Substitutions in a minibinder against a PadR family regulator

The binder covers a mostly helical surface of its target, a PadR family transcriptional regulator from Microbacteriaceae. Tyrosines, a valine and a glycine lie there among charged and polar residues, with loops and strands completing the site. The binder is an 84-residue minibinder.

Target sequence: MSVRMSILAMVSRHPGYGYLLRAEFDRRTGATSPLNVGQVYKTLDTLERDGLVTRSEQTDADGHVFYEATAAGHAAVAEWLTTAEETSTPSRSDLAVKVAVASTLPGVDIERMLQAQRQAALARLHRLTRETPTEGPGLGPRLVADAILFEAETELRWLDHVEQRIRTACATGTALEVAFDIDPPRRGRPRRTDKPEASEASD

Starting binder sequence: SYEKFKGLPFTEALRIKLLRGFSYGGEVASPIEQVLIELFFRKLFEKYGSDNFDDDFDDDDEEEQEKFQKMMTSLFDEFLAEVQ

Predicted starting complex, target first:
Amino acid sequence: MSVRMSILAMVSRHPGYGYLLRAEFDRRTGATSPLNVGQVYKTLDTLERDGLVTRSEQTDADGHVFYEATAAGHAAVAEWLTTAEETSTPSRSDLAVKVAVASTLPGVDIERMLQAQRQAALARLHRLTRETPTEGPGLGPRLVADAILFEAETELRWLDHVEQRIRTACATGTALEVAFDIDPPRRGRPRRTDKPEASEASD
Amino acid sequence: SYEKFKGLPFTEALRIKLLRGFSYGGEVASPIEQVLIELFFRKLFEKYGSDNFDDDFDDDDEEEQEKFQKMMTSLFDEFLAEVQ
């Protein structure tokens, strides 16, 4: 699922905890489908079990446990970013979520990713066109075939639009990358050596 | 460790925040509420295995979602009893 890989991709660039990653996902995708917090923690648990992330031994001042990507996690993200998404039955925005997240990550070759997706969409369109009868059954089956063809053509047009928007942003100096709102915890045990008011409101 | 949660009053509002977190994001939880909910999910998945929940958090079936939310509320109440 695209949510799993999006979380891994964000963690591969900056350590994070579940609520932070949910907030960053929503902020980077426009919050059109707010992410379920339970799903985020389930995702982190399965990613850790699969060896794609590890959790820190330290917490931040609030007690959050941070996750970061392993070498295997980084490799999985790299592969995901260059592999075309299956869109025959999209749950609406797996591709859009992938592109939105990827456009905000440092070091991503977004143009290569878009080209891979375009080639997959062209192959799908060609296959659909070949399999659609030239003389059709009644209106219903034709409308279904038309919808499938329109979906493929719409994806290609959308990819052209994305590429144009990114090129325009780069030409006008608009920053694409989005930094995390907080720093990860430092290695070693957190210490409360700064002013007590800043760290200990209660006794 | 549960020490920071002992003696804190946790209200029906917290259960609502948990329930909405199962269905969609939207409720703003305070830092201590966030940490409590994080600990709950870690303990839940440690005990039952996260694979047992693969389809539950985003199931579109209203009857299955209501059943799942009832189960999660019961498990959360048991967890609260342990940390208080």

All structures and binding effects here are computed, not measured in a laboratory. Each step alters the best design so far, called the reference, and is compared with it.

1. Binder loop residue D54 forms a salt bridge with target K42. Does D54Y improve or worsen binding? Prediction: It improves it. The tyrosine lies against target G38 and Q39, and the backbone of binder F53 gains a hydrogen bond to target K42. Glycine leaves room for a ring to approach the helix, and covering that patch may be worth more than an exposed salt bridge. D54Y is carried forward.

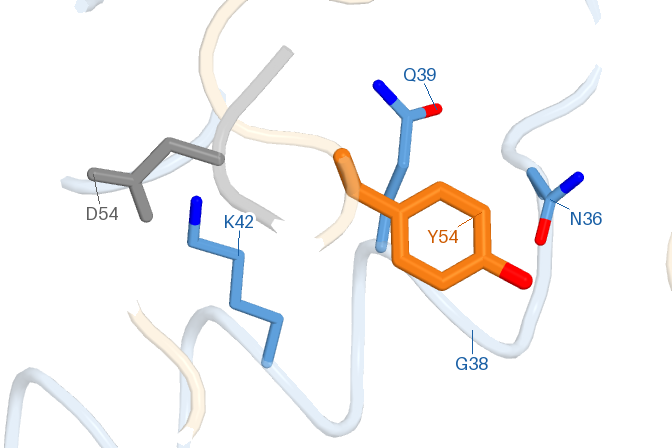
D54Y near target N36, G38, Q39 and K42, with the old binder overlaid on the new pose, the old side chain gray, the new one orange and target residues blue. Each close-up shows one of several predicted models, with close polar atoms joined by dashes; the text counts only contacts that most of the models share.

2. In the binder's first helix, G21 grazes target V37 and the F22 backbone hydrogen-bonds to target N36, while binder loop residue A29 has no steady contact. Does G21Y/F22I/A29L tend to improve or spoil binding? Prediction: It tends to improve it. Y21 rests on target Y19 and V37, and I22 only brushes the latter. L29 meets target Y19 through packing and a backbone hydrogen bond. Binder F41 gains contact with target V37, while binder I37 leaves target Y19. Fuller burial of these two target side chains probably helps, though no single substitution can be credited. All three join the reference.

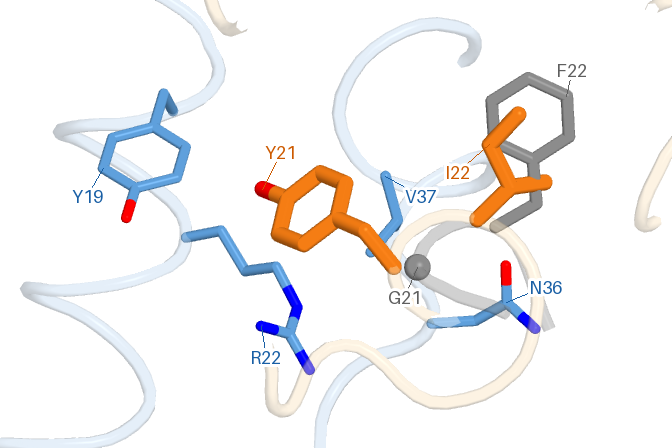
G21Y and F22I beside target Y19, R22, N36 and V37.

3. Binder Y54 now covers target N36, G38 and Q39. Is Y54F a gain-of-affinity substitution? Prediction: No, it greatly reduces affinity. The phenylalanine touches target G38, Q39 and K42, and the backbone of binder E27 gains a hydrogen bond to target Y19. The hydroxyl may suit the polar surroundings of target N36, but the contacts do not explain so large a loss. The reference keeps Y54.

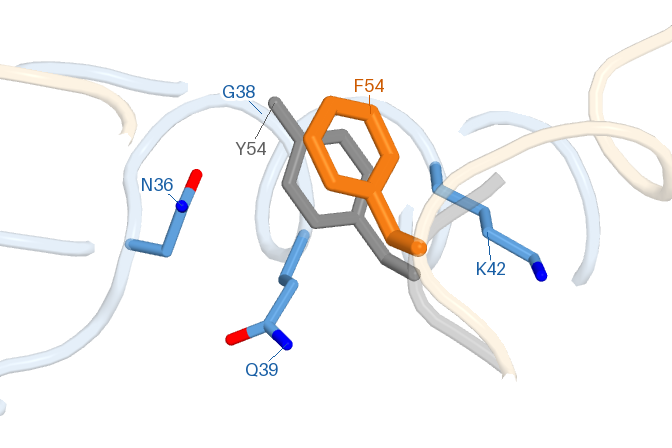
Y54F beside target N36, G38, Q39 and K42.

4. F45, in the binder's second helix, sits against target Y41, K42 and D45. In the following loop, the F53 backbone hydrogen-bonds to target K42, which binder D55 only skims. Is F45T/F53Q/D55W affinity-enhancing, affinity-reducing or neutral? Prediction: Strongly affinity-reducing. No reliable bound arrangement emerges, so the new contacts are unknown. Trading two aromatic rings for polar groups may remove needed packing, but the three effects cannot be separated. The reference stands.

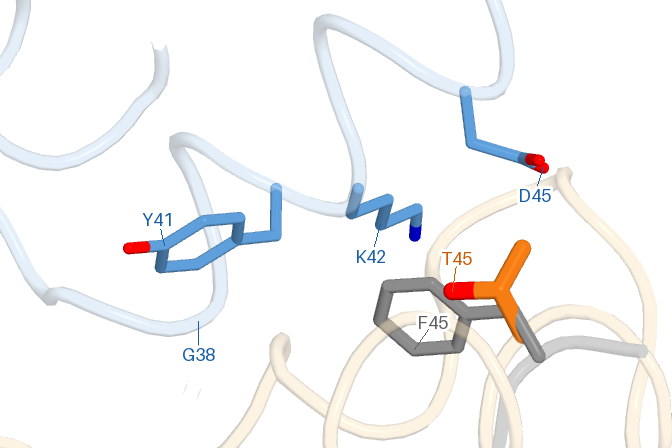
F45T overlaid on the earlier pose, near target G38, Y41, K42 and D45.

5. F41, in the binder's second helix, contacts target V37, G38 and Y41. Binder loop residue S50 touches and hydrogen-bonds to target D45, and binder Y54 covers target N36, G38 and Q39. After F41S/S50W/Y54H, does the binder attach better than before? Prediction: No, it attaches far less well. Its position on the target becomes uncertain. Serine could leave a gap where the ring was, tryptophan could crowd target D45, and histidine offers less surface than tyrosine. None is kept.

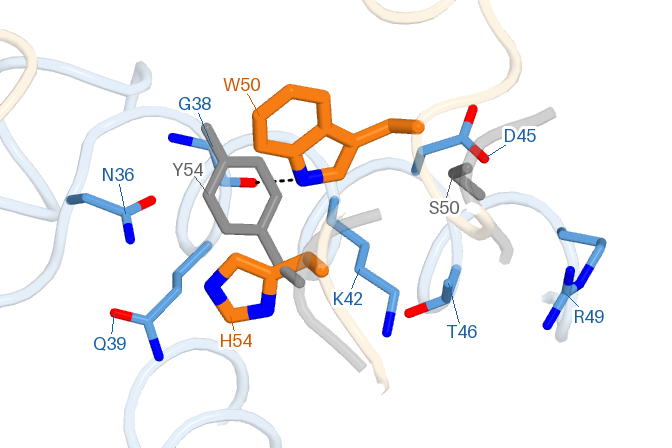
S50W and Y54H with target N36, G38, Q39, K42, D45 and R49.

6. Q34, in the binder's second helix, lies against target Y19 and H64 and hydrogen-bonds to the histidine. Binder I22 brushes target V37, and binder Y54 covers the patch around target G38. Does I22K/Q34F/Y54T leave binding increased, decreased or unchanged? Prediction: Sharply decreased. The complex is too uncertain to assign contacts. Losing both the glutamine's hydrogen bond and the tyrosine's ring is a plausible cause. The reference is unchanged.

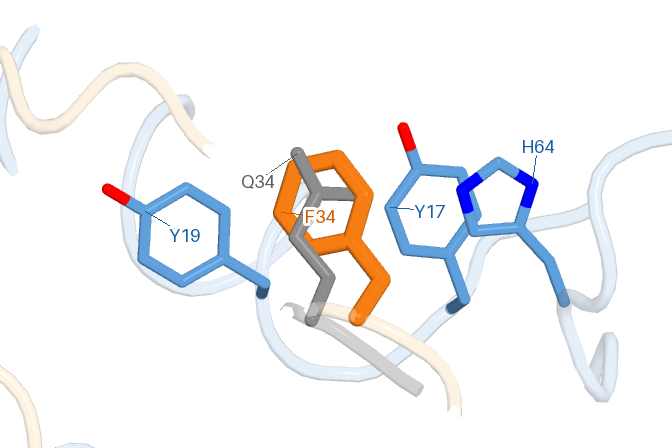
Q34F beside target Y17, Y19 and H64.

7. Binder loop residue E27 lightly touches target Y19, while binder Q34 spans target Y19 and H64. Does E27L/Q34L improve or worsen binding? Prediction: It worsens it considerably. L27 finds no steady partner, and L34 retains only target Y19. Binder L29 loses its hold on that tyrosine, and binder P31 leaves target D62. New hydrogen bonds, from the binder's I22 backbone to target N36 and from binder E38 to target H64, apparently do not compensate. Leucine cannot replace glutamine's side-chain hydrogen bond, which may contribute. Both substitutions are dropped.

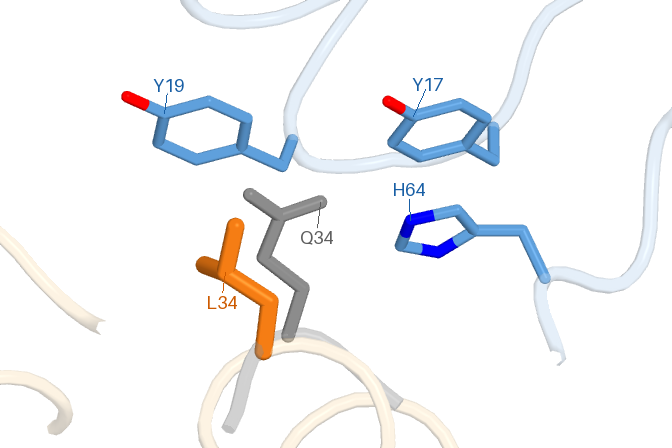
Q34L beside target Y17, Y19 and H64.

8. Binder E27 has only its marginal contact with target Y19. Does E27W alone tend to improve or spoil binding? Prediction: It tends to spoil it badly. The binder cannot be placed with confidence, and so slight an original contact does not explain why. Since leucine here also belongs to a poor variant, this loop may prefer a charged, water-facing residue. E27 stays.

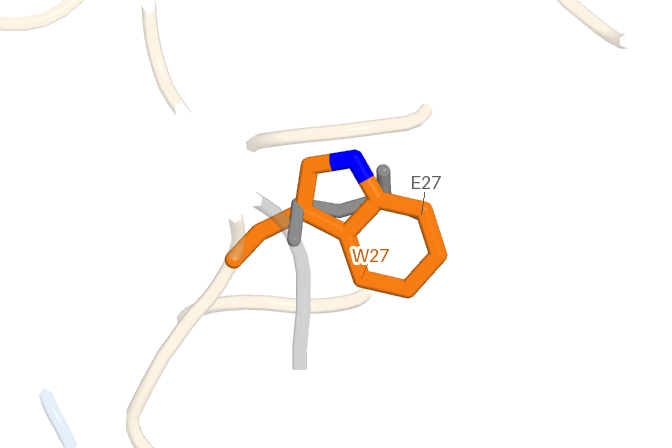
E27W overlaid on the earlier pose, with no target residue near enough to draw.

9. Binder S50 touches and hydrogen-bonds to target D45, while binder D55 skims target K42. Is S50A/D55F a gain-of-affinity pair? Prediction: Yes, affinity improves. A50 still rests on target D45, without the hydrogen bond. F55 spreads across target N36, G38, Q39 and K42, taking over the first three from binder Y54. A ring may fit this patch better from position 55, although the alanine could also contribute. Both enter the reference.

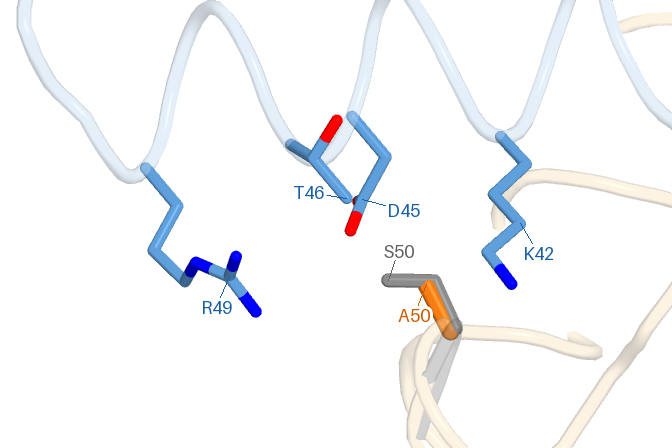
S50A beside target K42, D45, T46 and R49.

10. Binder Y21 lies on target Y19 and V37, and binder F55 covers target N36, G38, Q39 and K42. Is Y21L/F55S affinity-enhancing, affinity-reducing or neutral? Prediction: Strongly affinity-reducing. L21 reaches only target V37, S55 scarcely meets target Q39 and K42, and binder I37 loses contact with target Y41. Hydrogen bonds appear elsewhere, to target Y17, Y19 and the V65 backbone, but seem a poor exchange for the aromatic packing. The reference keeps both rings.

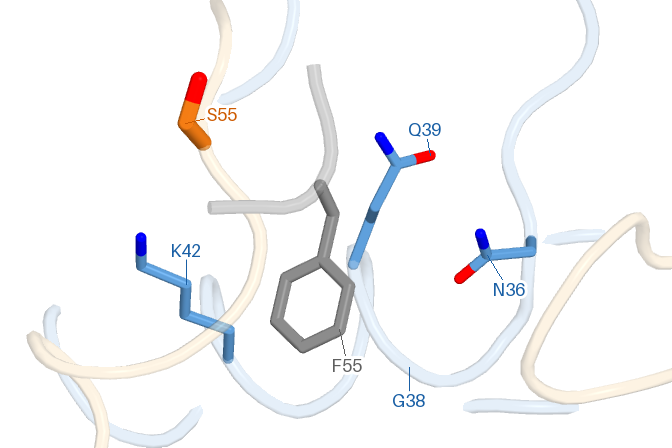
F55S beside target N36, G38, Q39 and K42.

11. Binder F45 sits against target Y41, K42 and D45. After F45L, does the binder attach better? Prediction: No, about as before. Leucine retains target Y41 and D45, while the binder shifts and its R42 leaves target R55. A sizeable nonpolar side chain seems sufficient here, and parting two positive charges might offset some lost packing. F45 remains in the reference.

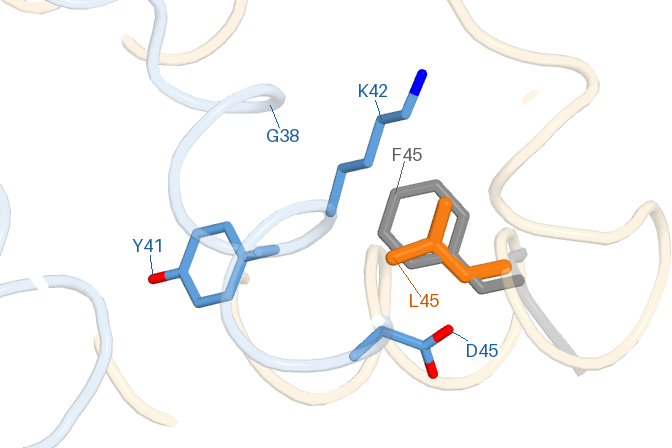
F45L beside target G38, Y41, K42 and D45.

12. Binder F45 and F55 both touch target K42, with the first also on target Y41 and D45 and the second over the target's G38 patch. Does F45D/F55L leave binding increased, decreased or unchanged? Prediction: Greatly decreased. No dependable complex is obtained. Aspartate would put a negative charge near target D45, and leucine lacks a flat face for the patch, so either could be responsible. Neither is retained.

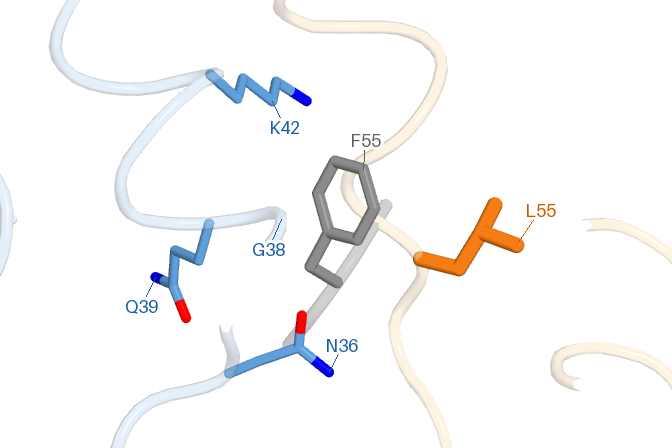
F55L overlaid on the earlier pose, near target N36, G38, Q39 and K42.

13. E38, in the binder's second helix, leans on target Y41, and binder Y54 now only grazes target K42. Does E38D/Y54D improve or worsen binding? Prediction: Neither; it looks neutral. Each aspartate keeps its predecessor's contact. The tyrosine that helps in step 1 seems dispensable once binder F55 occupies its patch, so a residue's value can depend on its neighbours. The reference retains E38 and Y54.

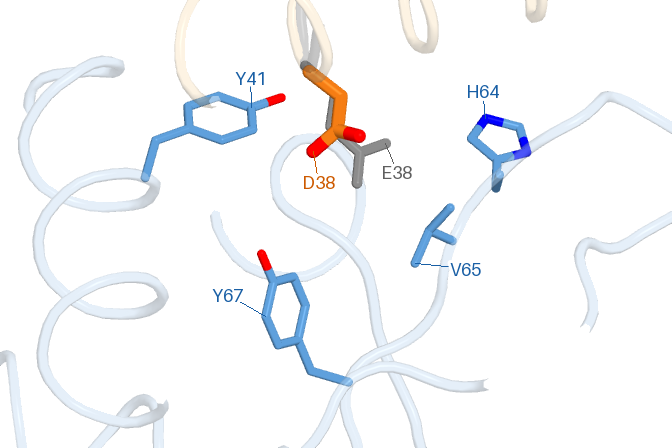
E38D beside target Y41, H64, V65 and Y67.

14. Binder F41 contacts target V37, G38 and Y41, whereas binder loop residue F57 has no steady contact at this stage. Is F41T/F57V a gain-of-affinity pair? Prediction: No, it reduces affinity substantially. T41 reaches only target Y41, and V57 has no lasting partner. Lost coverage of target V37 and G38 is the likelier cause, though an indirect effect of F57V is possible. The reference stands.

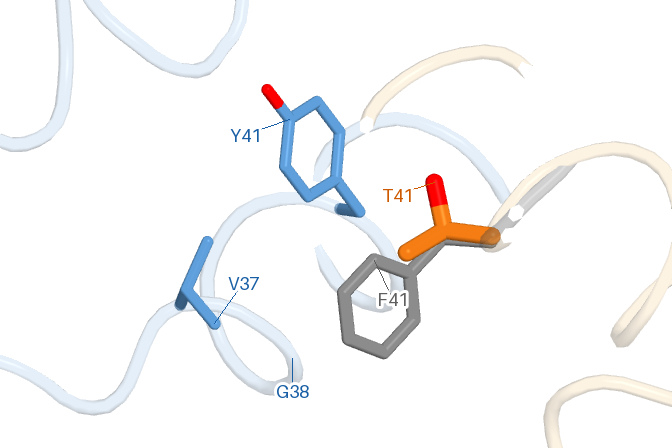
F41T beside target V37, G38 and Y41.

15. Binder Y21 lies on target Y19 and V37, and binder A50 rests on target D45. Is Y21I/A50R affinity-enhancing, affinity-reducing or neutral? Prediction: Strongly affinity-reducing. The bound arrangement is unresolved. Arginine could in principle pair with target D45 but may be too bulky here, while isoleucine may fall short of target Y19. Neither is adopted.

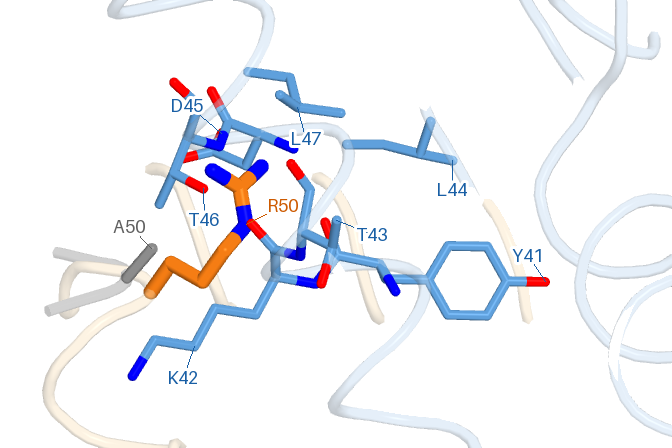
A50R overlaid on the earlier pose, near target Y41, K42, D45 and T46.

The best design overall is the reference from step 9, carrying G21Y/F22I/A29L/S50A/D54Y/D55F. It is predicted to bind far better than the start, with a confidently modelled interface.

Final binder sequence: SYEKFKGLPFTEALRIKLLRYISYGGEVLSPIEQVLIELFFRKLFEKYGADNFYFDFDDDDEEEQEKFQKMMTSLFDEFLAEVQ

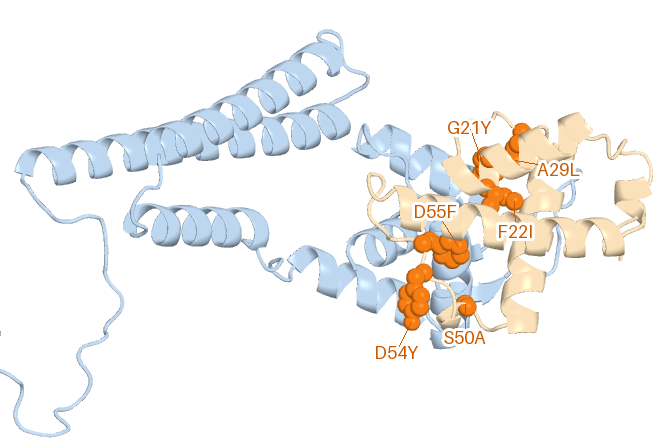
The final complex, with the target pale blue, the binder pale orange and side chains that differ from the start as orange spheres.

For this target, the predictions favor broad aromatic and nonpolar coverage: binder Y21 and L29 around target Y19, binder F41 across target V37, G38 and Y41, and a loop ring over target N36, G38 and Q39, supplied in the best design by F55. Binder position 45 accepts phenylalanine or leucine, and position 50 appears suited to a small residue. Polar contacts complete the modelled interface, including binder Q34 with target H64 and the untested salt bridge from binder D51 to target R49.

The predictions disfavor tryptophan at binder position 27, and phenylalanine in place of Y54 while that residue covers the patch. With less certainty, because the substitutions come in groups, they also argue against shrinking the binder's rings at 21, 41 or 55, making 45 polar or 34 nonpolar, and adding bulk at 50.